# Substitutions in an antibody Fv against 5-hydroxyisourate hydrolase

An arginine projects from a strand of 5-hydroxyisourate hydrolase from Actinomycetes, offering a binder both a charged tip and a long aliphatic stem. The surrounding site includes small hydrophobic residues, exposed backbone and several aspartates. Here we follow variants of an antibody Fv directed at this surface. Every structure is a computer model, and every effect on binding is predicted from those models rather than measured.

Target sequence: MTVSTHVLDSTVGRPATAVGVRLECAGDTVATGRTDADGRIPALPTPLEGVYRLVFDLDGRSGFYPEVVITFRVSDPAAHYHVPLLLSPFAYSTYRGS

Starting Fv: VH: QVQLVQSGAEVKKPGASVKVSCKAFGYTFTNYMLHWVRQAPGQGLEWVGWIVPSMDETNYAQKFQGRVTMTRDTSISTAYMELSRLRSDDTAVYYCARERGISAYLAIWGQGTMVTVSS VL: DIQMTQSPSSVSASVGDRVTIACRASESIERALNWYQQRPGKAPQLLIYAASSLQSGVPSRFSGSGSGTDFTLTINSLQPEDFATYYCQQYYDTPLTFGGGTKLEIK

Predicted structure:
């Protein structure tokens, strides 16, 4: 099972490329990745049920949010989770996609 | 102590390939991305690409696409850069560099590997 | 590709001087800019990240500023060990790109 993300700079409607992302579970780093030219990381492993954190490094891209952390629960071992980040200068949003 | 140690200098003929290694010490290899950067004699720095060791994913500068392959062996904490169809303008020092955290801040550099391509 | 233009290409200065090096991006990179120092025969070393943040162990006489397209590196009270070449580098978009470098020579 895996999680994907998509980082979009909603101010200019463009993907945020080369954004570093760390996936954590229980205080440990499970994986790291970097968004591609479309602003995506298609798969990070979620091998176990539990509470995971996606940590986005936005230093140099957002003046207000040097870091965003999205905490989410993996409860279905067969599921794929899509957890995008929509970034604005003073706001961000996320949702569970598919 | 965090350190990147690269393989020794290479002399190659045009048309050959070279494979440079970069062995990581003092940190969890799969937690950080690695970059390759080159510098021709008397010239500036040029980014070649990166590898994400945890996912074996790569991104190459367009001018190297089709000639460069970046790989890693996580069991020995080592990254590799192979450059094929060498030509004289590939003569350079090739550096591996590790990010600071997960940002593209190249905080830890290997000592460099001189690759000379001459007929 | 985002092109990074540094100026001047070289500068001569005396110990104690204030030196300013400019870097211009061909399009906005917000604050996604690093500065590196490279002494002759050595690998580059990170000085400044995210336009203005000092890397650990870097003396406070170094400072960075700017956002968007125009950036500066400033060295206050130049020291003999500051003789080096300085590079800016953007990390906003791939390919990552460096400026052409500024060689600082001590008179």

Antibody residues carry the label VH or VL and are numbered sequentially along each chain; unlabelled residues belong to the target. Each variant is made from, and compared with, the best design so far, called the template.

## Aspartate in place of VH Glu99

Aspartate in place of VH Glu99 is predicted to impair binding severely. In the template, this CDR-H3 glutamate forms a salt bridge with target Arg34, whereas the variant cannot be placed reliably on the target. Aspartate keeps the charge but is one methylene shorter, which suggests that reach matters.

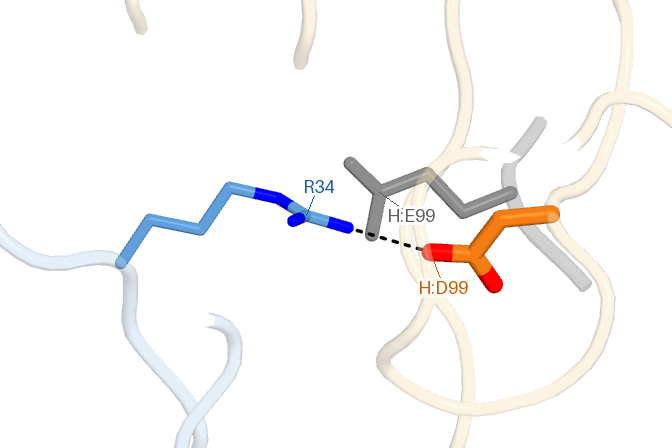
Aspartate (orange) in place of VH Glu99 (gray), with target Arg34 (blue). Dashes in these pictures mark polar contacts in a single prediction; the description keeps to bonds found in a majority of the models.

## Tyrosine in place of VH Glu99

With tyrosine in place of VH Glu99, predicted affinity falls sharply. Tyrosine is long but has no negative charge to offer Arg34, and again no dependable binding geometry emerges. The position appears to need both charge and length, and glutamate stays.

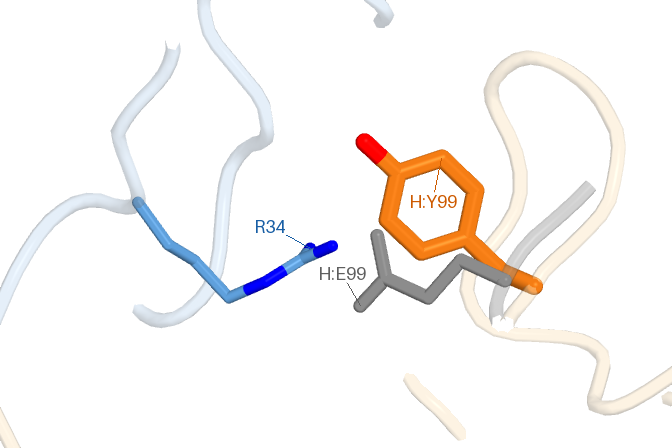
Tyrosine in place of VH Glu99, overlaid on the template's pose beside target Arg34.

## Glutamate, glutamine and tyrosine in place of VH Trp50, VL Arg31 and VL Asp93

Glutamate in place of VH Trp50, glutamine in place of VL Arg31 and tyrosine in place of VL Asp93 together leave predicted affinity about the same. In CDR-H2, packing against Ala18 and Arg34 gives way to a salt bridge with Arg34. In CDR-L1, glutamine still rests against Gly60 and keeps the hydrogen bond between their backbones. In CDR-L3, a hydrogen bond to Thr17 becomes a packing contact.

Elsewhere, VH Tyr105 gains a hydrogen bond to Asp57, and VL Glu30 stops packing against Arg61. These exchanges may cancel, or each may matter little. The template is unchanged.

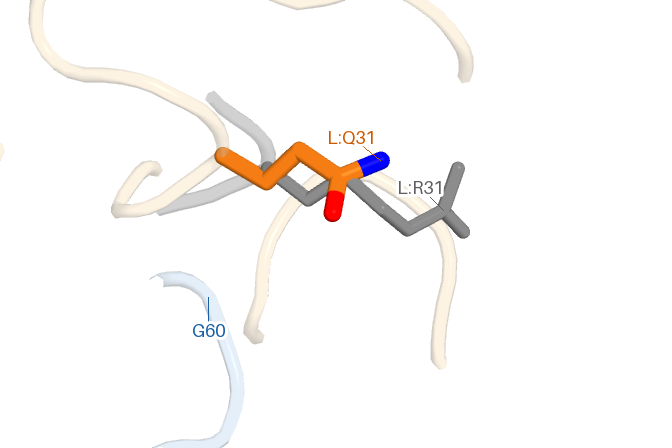
Glutamine in place of VL Arg31, with target Gly60.

## Aspartate in place of VH Trp50

Aspartate in place of VH Trp50 has little predicted effect on binding. The indole lies against Ala18 and Arg34, while the short aspartate makes no lasting contact. VH Tyr105 gains a hydrogen bond to Asp57, and VH Ser54 loses its bond to the Thr32 backbone. The large ring seems dispensable, although it remains in the template.

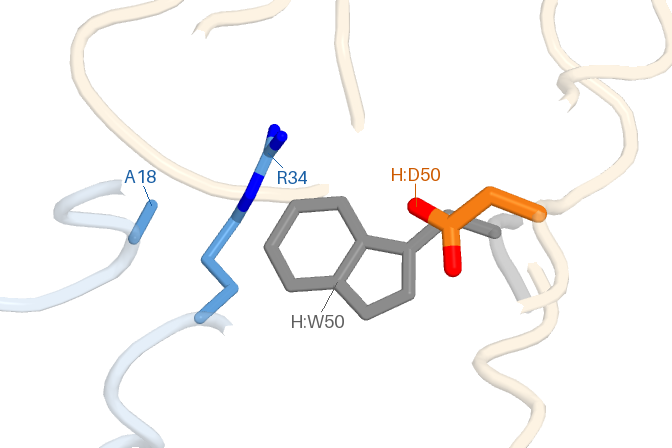
Aspartate in place of VH Trp50, with target Ala18 and Arg34.

## Tryptophan, leucine and threonine in place of VH Ala104, VL Ala32 and VL Ala50

Combining tryptophan in place of VH Ala104, leucine in place of VL Ala32 and threonine in place of VL Ala50 is predicted to impair binding greatly. All three alanines lie close to the target: the first grazes Arg34, the second shares a backbone hydrogen bond with Gly60, and the third packs against Asp59. The variant has no convincing docked arrangement. Crowding is a plausible cause, but no substitution can be singled out, and none is kept.

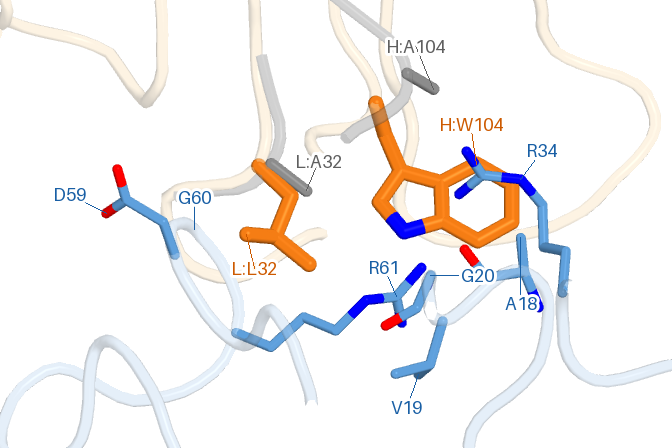
Tryptophan in place of VH Ala104 and leucine in place of VL Ala32, overlaid on the template's pose near target Ala18, Arg34, Asp59, Gly60 and Arg61.

## Asparagine in place of VL Ala50

With asparagine in place of VL Ala50, predicted affinity falls steeply. The CDR-L2 alanine sits against Asp59, and its replacement leaves the position of the Fv uncertain. A larger, polar side chain may not fit beside this target loop, a reading also consistent with the threonine in the preceding variant. Alanine is retained.

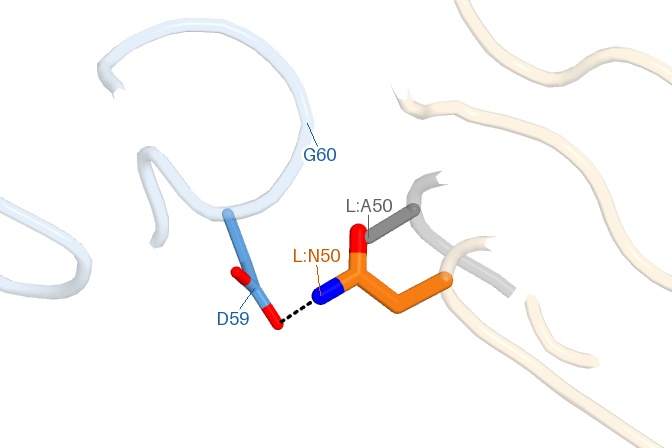
Asparagine in place of VL Ala50, with target Asp59 and Gly60.

## Serine in place of VL Glu27

Serine in place of VL Glu27 leaves predicted affinity essentially unchanged. Neither residue at this CDR-L1 position touches the target consistently, so losing the charge probably matters little. The substitution is not carried forward.

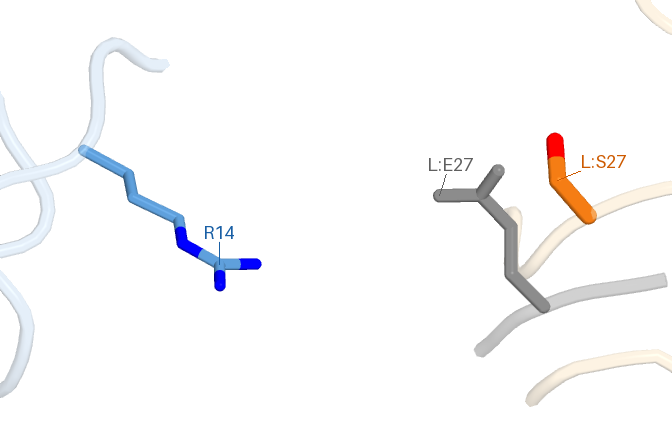
Serine in place of VL Glu27, with target Arg14.

## Aspartate in place of VL Glu30

Aspartate in place of VL Glu30 is predicted neither to improve nor to impair binding appreciably. This CDR-L1 glutamate packs against Arg61 but brings its negative charge close to Asp9. The shorter aspartate only brushes Gly60 and Arg61, so reduced repulsion may be offset by lost packing. The template stands.

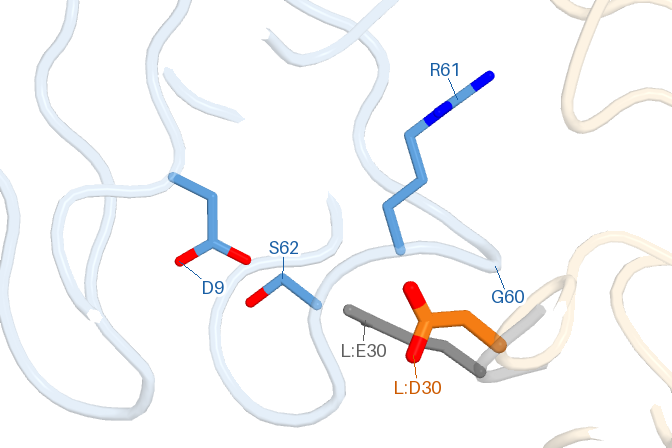
Aspartate in place of VL Glu30, with target Asp9, Gly60 and Arg61.

## Arginine in place of VL Glu30

Arginine in place of VL Glu30 is predicted to improve binding. Where like charges faced each other, there is now a salt bridge with Asp9. The arginine also preserves the packing against Arg61 and donates a hydrogen bond to its backbone. Since merely shortening the acid has little effect, the gain probably comes from the new attractions. This variant becomes the template.

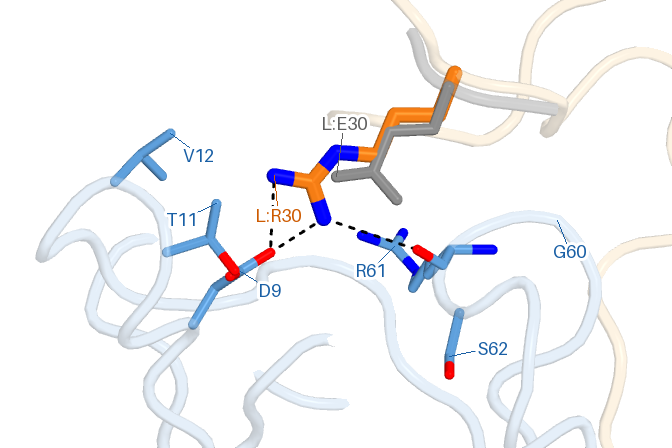
Arginine in place of VL Glu30, with target Asp9, Thr11, Val12, Gly60 and Arg61.

## Aspartate, lysine and tryptophan in place of VH Trp50, VH Ile102 and VL Arg30

With aspartate in place of VH Trp50, lysine in place of VH Ile102 and tryptophan in place of VL Arg30, predicted affinity falls far below the template's. No trustworthy model of the complex results. In the template, VH Trp50 leans on Arg34, while VH Ile102 of CDR-H3 nestles against Gly20, Val21, Arg22, Val55 and Asp57 and hydrogen bonds to Arg34 through its backbone.

Lysine would bring a charge into that partly hydrophobic patch, and tryptophan cannot maintain the salt bridge from VL Arg30 to Asp9. The aspartate alone is tolerated in the earlier template, so suspicion falls on the other two substitutions without separating them. All three are set aside.

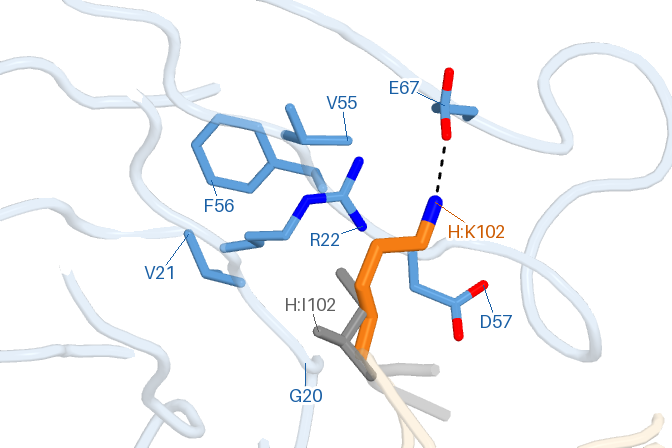
Lysine in place of VH Ile102, with target Gly20, Val21, Arg22, Val55 and Asp57.

## Serine in place of VH Val52

With serine in place of VH Val52, predicted affinity rises. The CDR-H2 valine scarcely meets Thr32 and Gly33, whereas the serine hydroxyl hydrogen bonds to the Thr32 backbone. A small polar group appears well suited to this exposed stretch of strand. Packing also shifts: VH Trp50 gains contact with Ala18, while VH Met55 loses Pro45 and VL Ala50 loses Asp59. Serine joins the template.

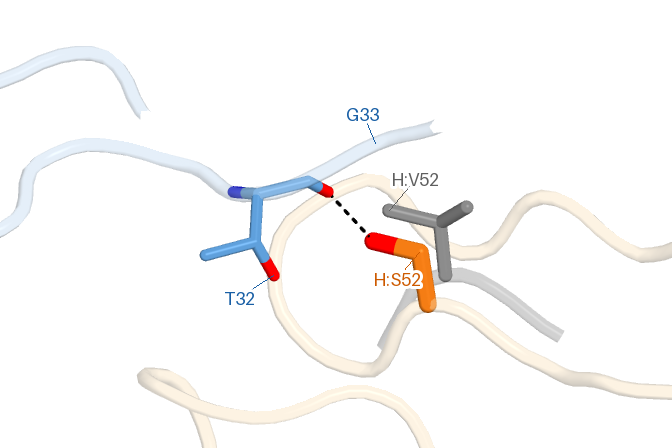
Serine in place of VH Val52, with target Thr32 and Gly33.

## Arginine in place of VL Tyr91

Arginine in place of VL Tyr91 leaves predicted affinity about level. Both residues hydrogen bond from CDR-L3 to the Asp59 backbone. Arginine adds a salt bridge with Asp57 but loses the bond from its own backbone to Arg61, while VL Tyr92 gains a hydrogen bond to Arg61. The new ion pair may only repay the cost of removing water from its charges. Tyrosine stays.

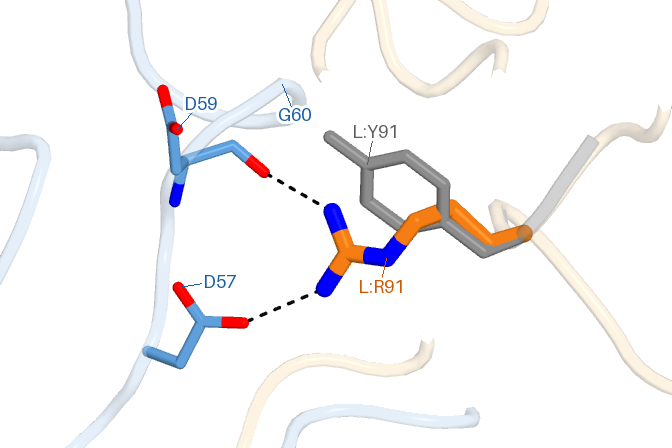
Arginine in place of VL Tyr91, with target Asp57, Asp59 and Gly60.

## Arginine, glutamate and arginine in place of VH Ser52, VH Tyr105 and VL Tyr92

Arginine in place of VH Ser52, glutamate in place of VH Tyr105 and arginine in place of VL Tyr92 are together predicted to impair binding severely. The original residues hydrogen bond to Thr32, Asp59 and Arg61, respectively, but the variant settles into no reliable orientation. It would put bulk against the strand, an acid near Asp59 and a base near Arg61. Any of these could contribute, and the template is kept.

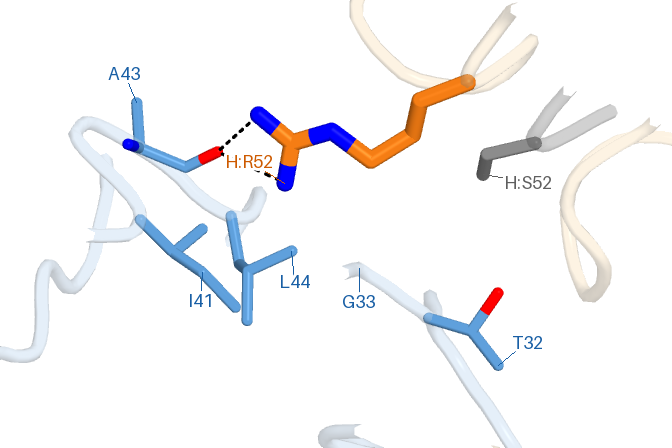
Arginine in place of VH Ser52, with target Thr32, Gly33, Ala43 and Leu44.

## Phenylalanine in place of VL Leu96

Phenylalanine in place of VL Leu96 is predicted to improve binding. The CDR-L3 leucine makes no persistent contact, but the aromatic ring reaches Ala18 and Arg34, probably filling spare space at the interface. Meanwhile, VH Trp50 gives up its packing against Ala18, and VH Met33 gains packing against Thr32. Phenylalanine is carried forward.

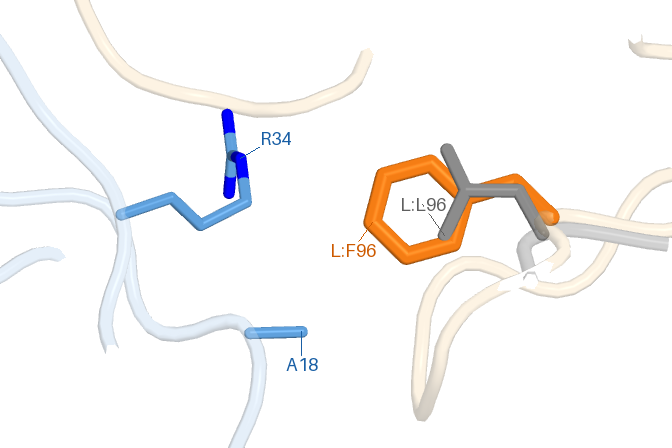
Phenylalanine in place of VL Leu96, with target Ala18 and Arg34.

## Isoleucine, valine and glutamate in place of VH Met55, VH Ala107 and VL Asp93

With isoleucine in place of VH Met55, valine in place of VH Ala107 and glutamate in place of VL Asp93, predicted affinity rises. The CDR-H2 isoleucine packs against Leu44 as methionine does, and neither alanine nor valine engages the target steadily from CDR-H3. The CDR-L3 glutamate loses aspartate's hydrogen bond to Thr17 and only skims Thr17 and Ala18.

Elsewhere, VH Glu57 gains a hydrogen bond to the Arg34 backbone, and VH Met33 loses its packing against Thr32. These contacts do not clearly explain the gain, which belongs to the combination. All three substitutions enter the template.

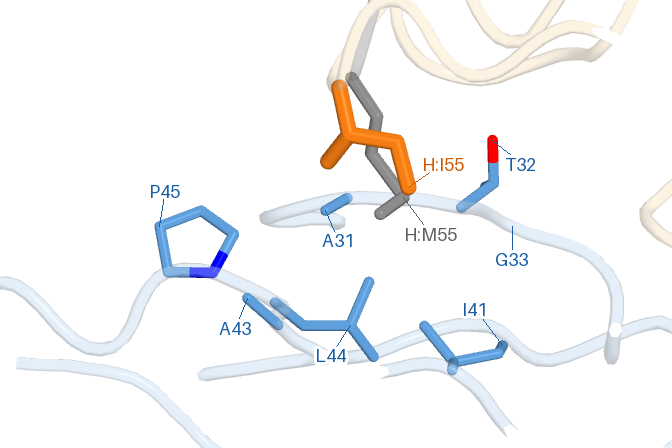
Isoleucine in place of VH Met55, with target Ala31, Thr32, Leu44 and Pro45.

## Tyrosine in place of VH Ile55

Tyrosine in place of VH Ile55 is predicted to impair binding. Both side chains pack against Leu44, so the contacts offer no clear reason. An aliphatic residue may simply fit better than a broad ring with a polar tip. Isoleucine remains.

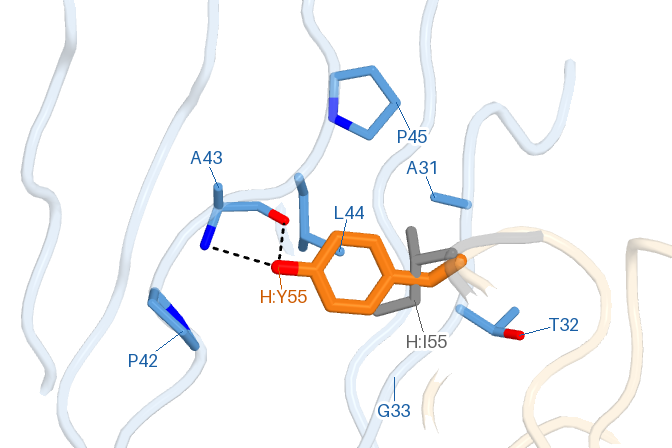
Tyrosine in place of VH Ile55, with target Ala31, Ala43, Leu44 and Pro45.

## Phenylalanine in place of VH Ser52

With phenylalanine in place of VH Ser52, predicted affinity falls sharply. The ring lies against Thr32, Gly33 and Arg34 but cannot make serine's hydrogen bond to the Thr32 backbone. Nearby, VH Ser54 loses its own bond to that backbone and its packing against Ala31, and VH Met33 loses contact with Gly33. Bulk here seems to push CDR-H2 off the strand, which also fits the results with valine and arginine. Serine is retained.

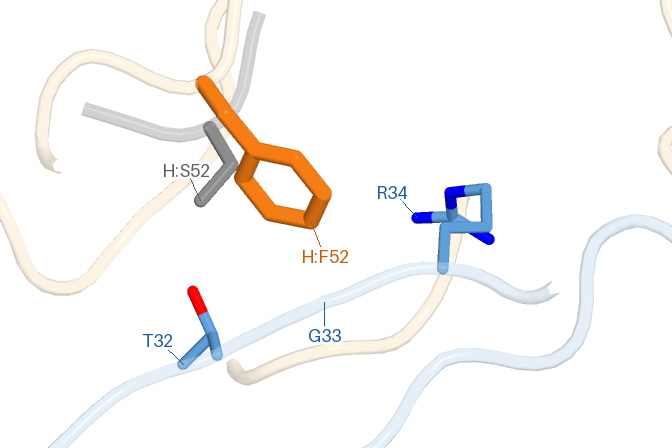
Phenylalanine in place of VH Ser52, with target Thr32, Gly33 and Arg34.

## The resulting design and what the target wants

The best design is the template carrying VH Ser52, VH Ile55, VH Val107, VL Arg30, VL Glu93 and VL Phe96. Its predicted affinity is far above that of the starting Fv, and its interface is modelled with confidence.

Final Fv: VH: QVQLVQSGAEVKKPGASVKVSCKAFGYTFTNYMLHWVRQAPGQGLEWVGWISPSIDETNYAQKFQGRVTMTRDTSISTAYMELSRLRSDDTAVYYCARERGISAYLVIWGQGTMVTVSS VL: DIQMTQSPSSVSASVGDRVTIACRASESIRRALNWYQQRPGKAPQLLIYAASSLQSGVPSRFSGSGSGTDFTLTINSLQPEDFATYYCQQYYETPFTFGGGTKLEIK

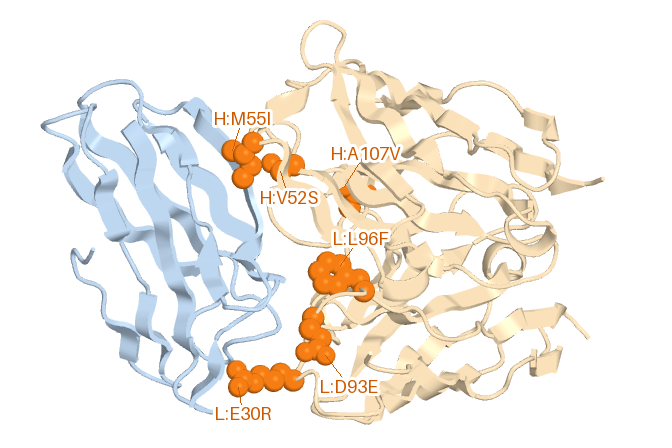
The final complex, with the target in pale blue, the Fv in pale orange and side chains that differ from the start as orange spheres.

The predictions favor long, complementary charges at specific positions: VH Glu99 for target Arg34 and VL Arg30 for target Asp9. They also favor an aromatic ring, VL Phe96, against Ala18 and Arg34, a small hydrogen bonding residue, VH Ser52, at the Thr32 backbone, and an aliphatic residue such as VH Ile55 against Leu44. VH Ile102 covers the patch around Val21, while VH Ser103, VH Tyr105 and residues of CDR-L1 and CDR-L3 hydrogen bond along the stretch from Asp57 to Arg61, although their individual contributions are less well tested.

The predictions argue against shortening or neutralizing VH Glu99, putting a large side chain in place of VH Ser52 or enlarging VL Ala50. Extra salt bridges and extra packing do not automatically raise predicted affinity. Added bulk appears useful where there is room for it, and is best avoided where the binder already lies close against the target.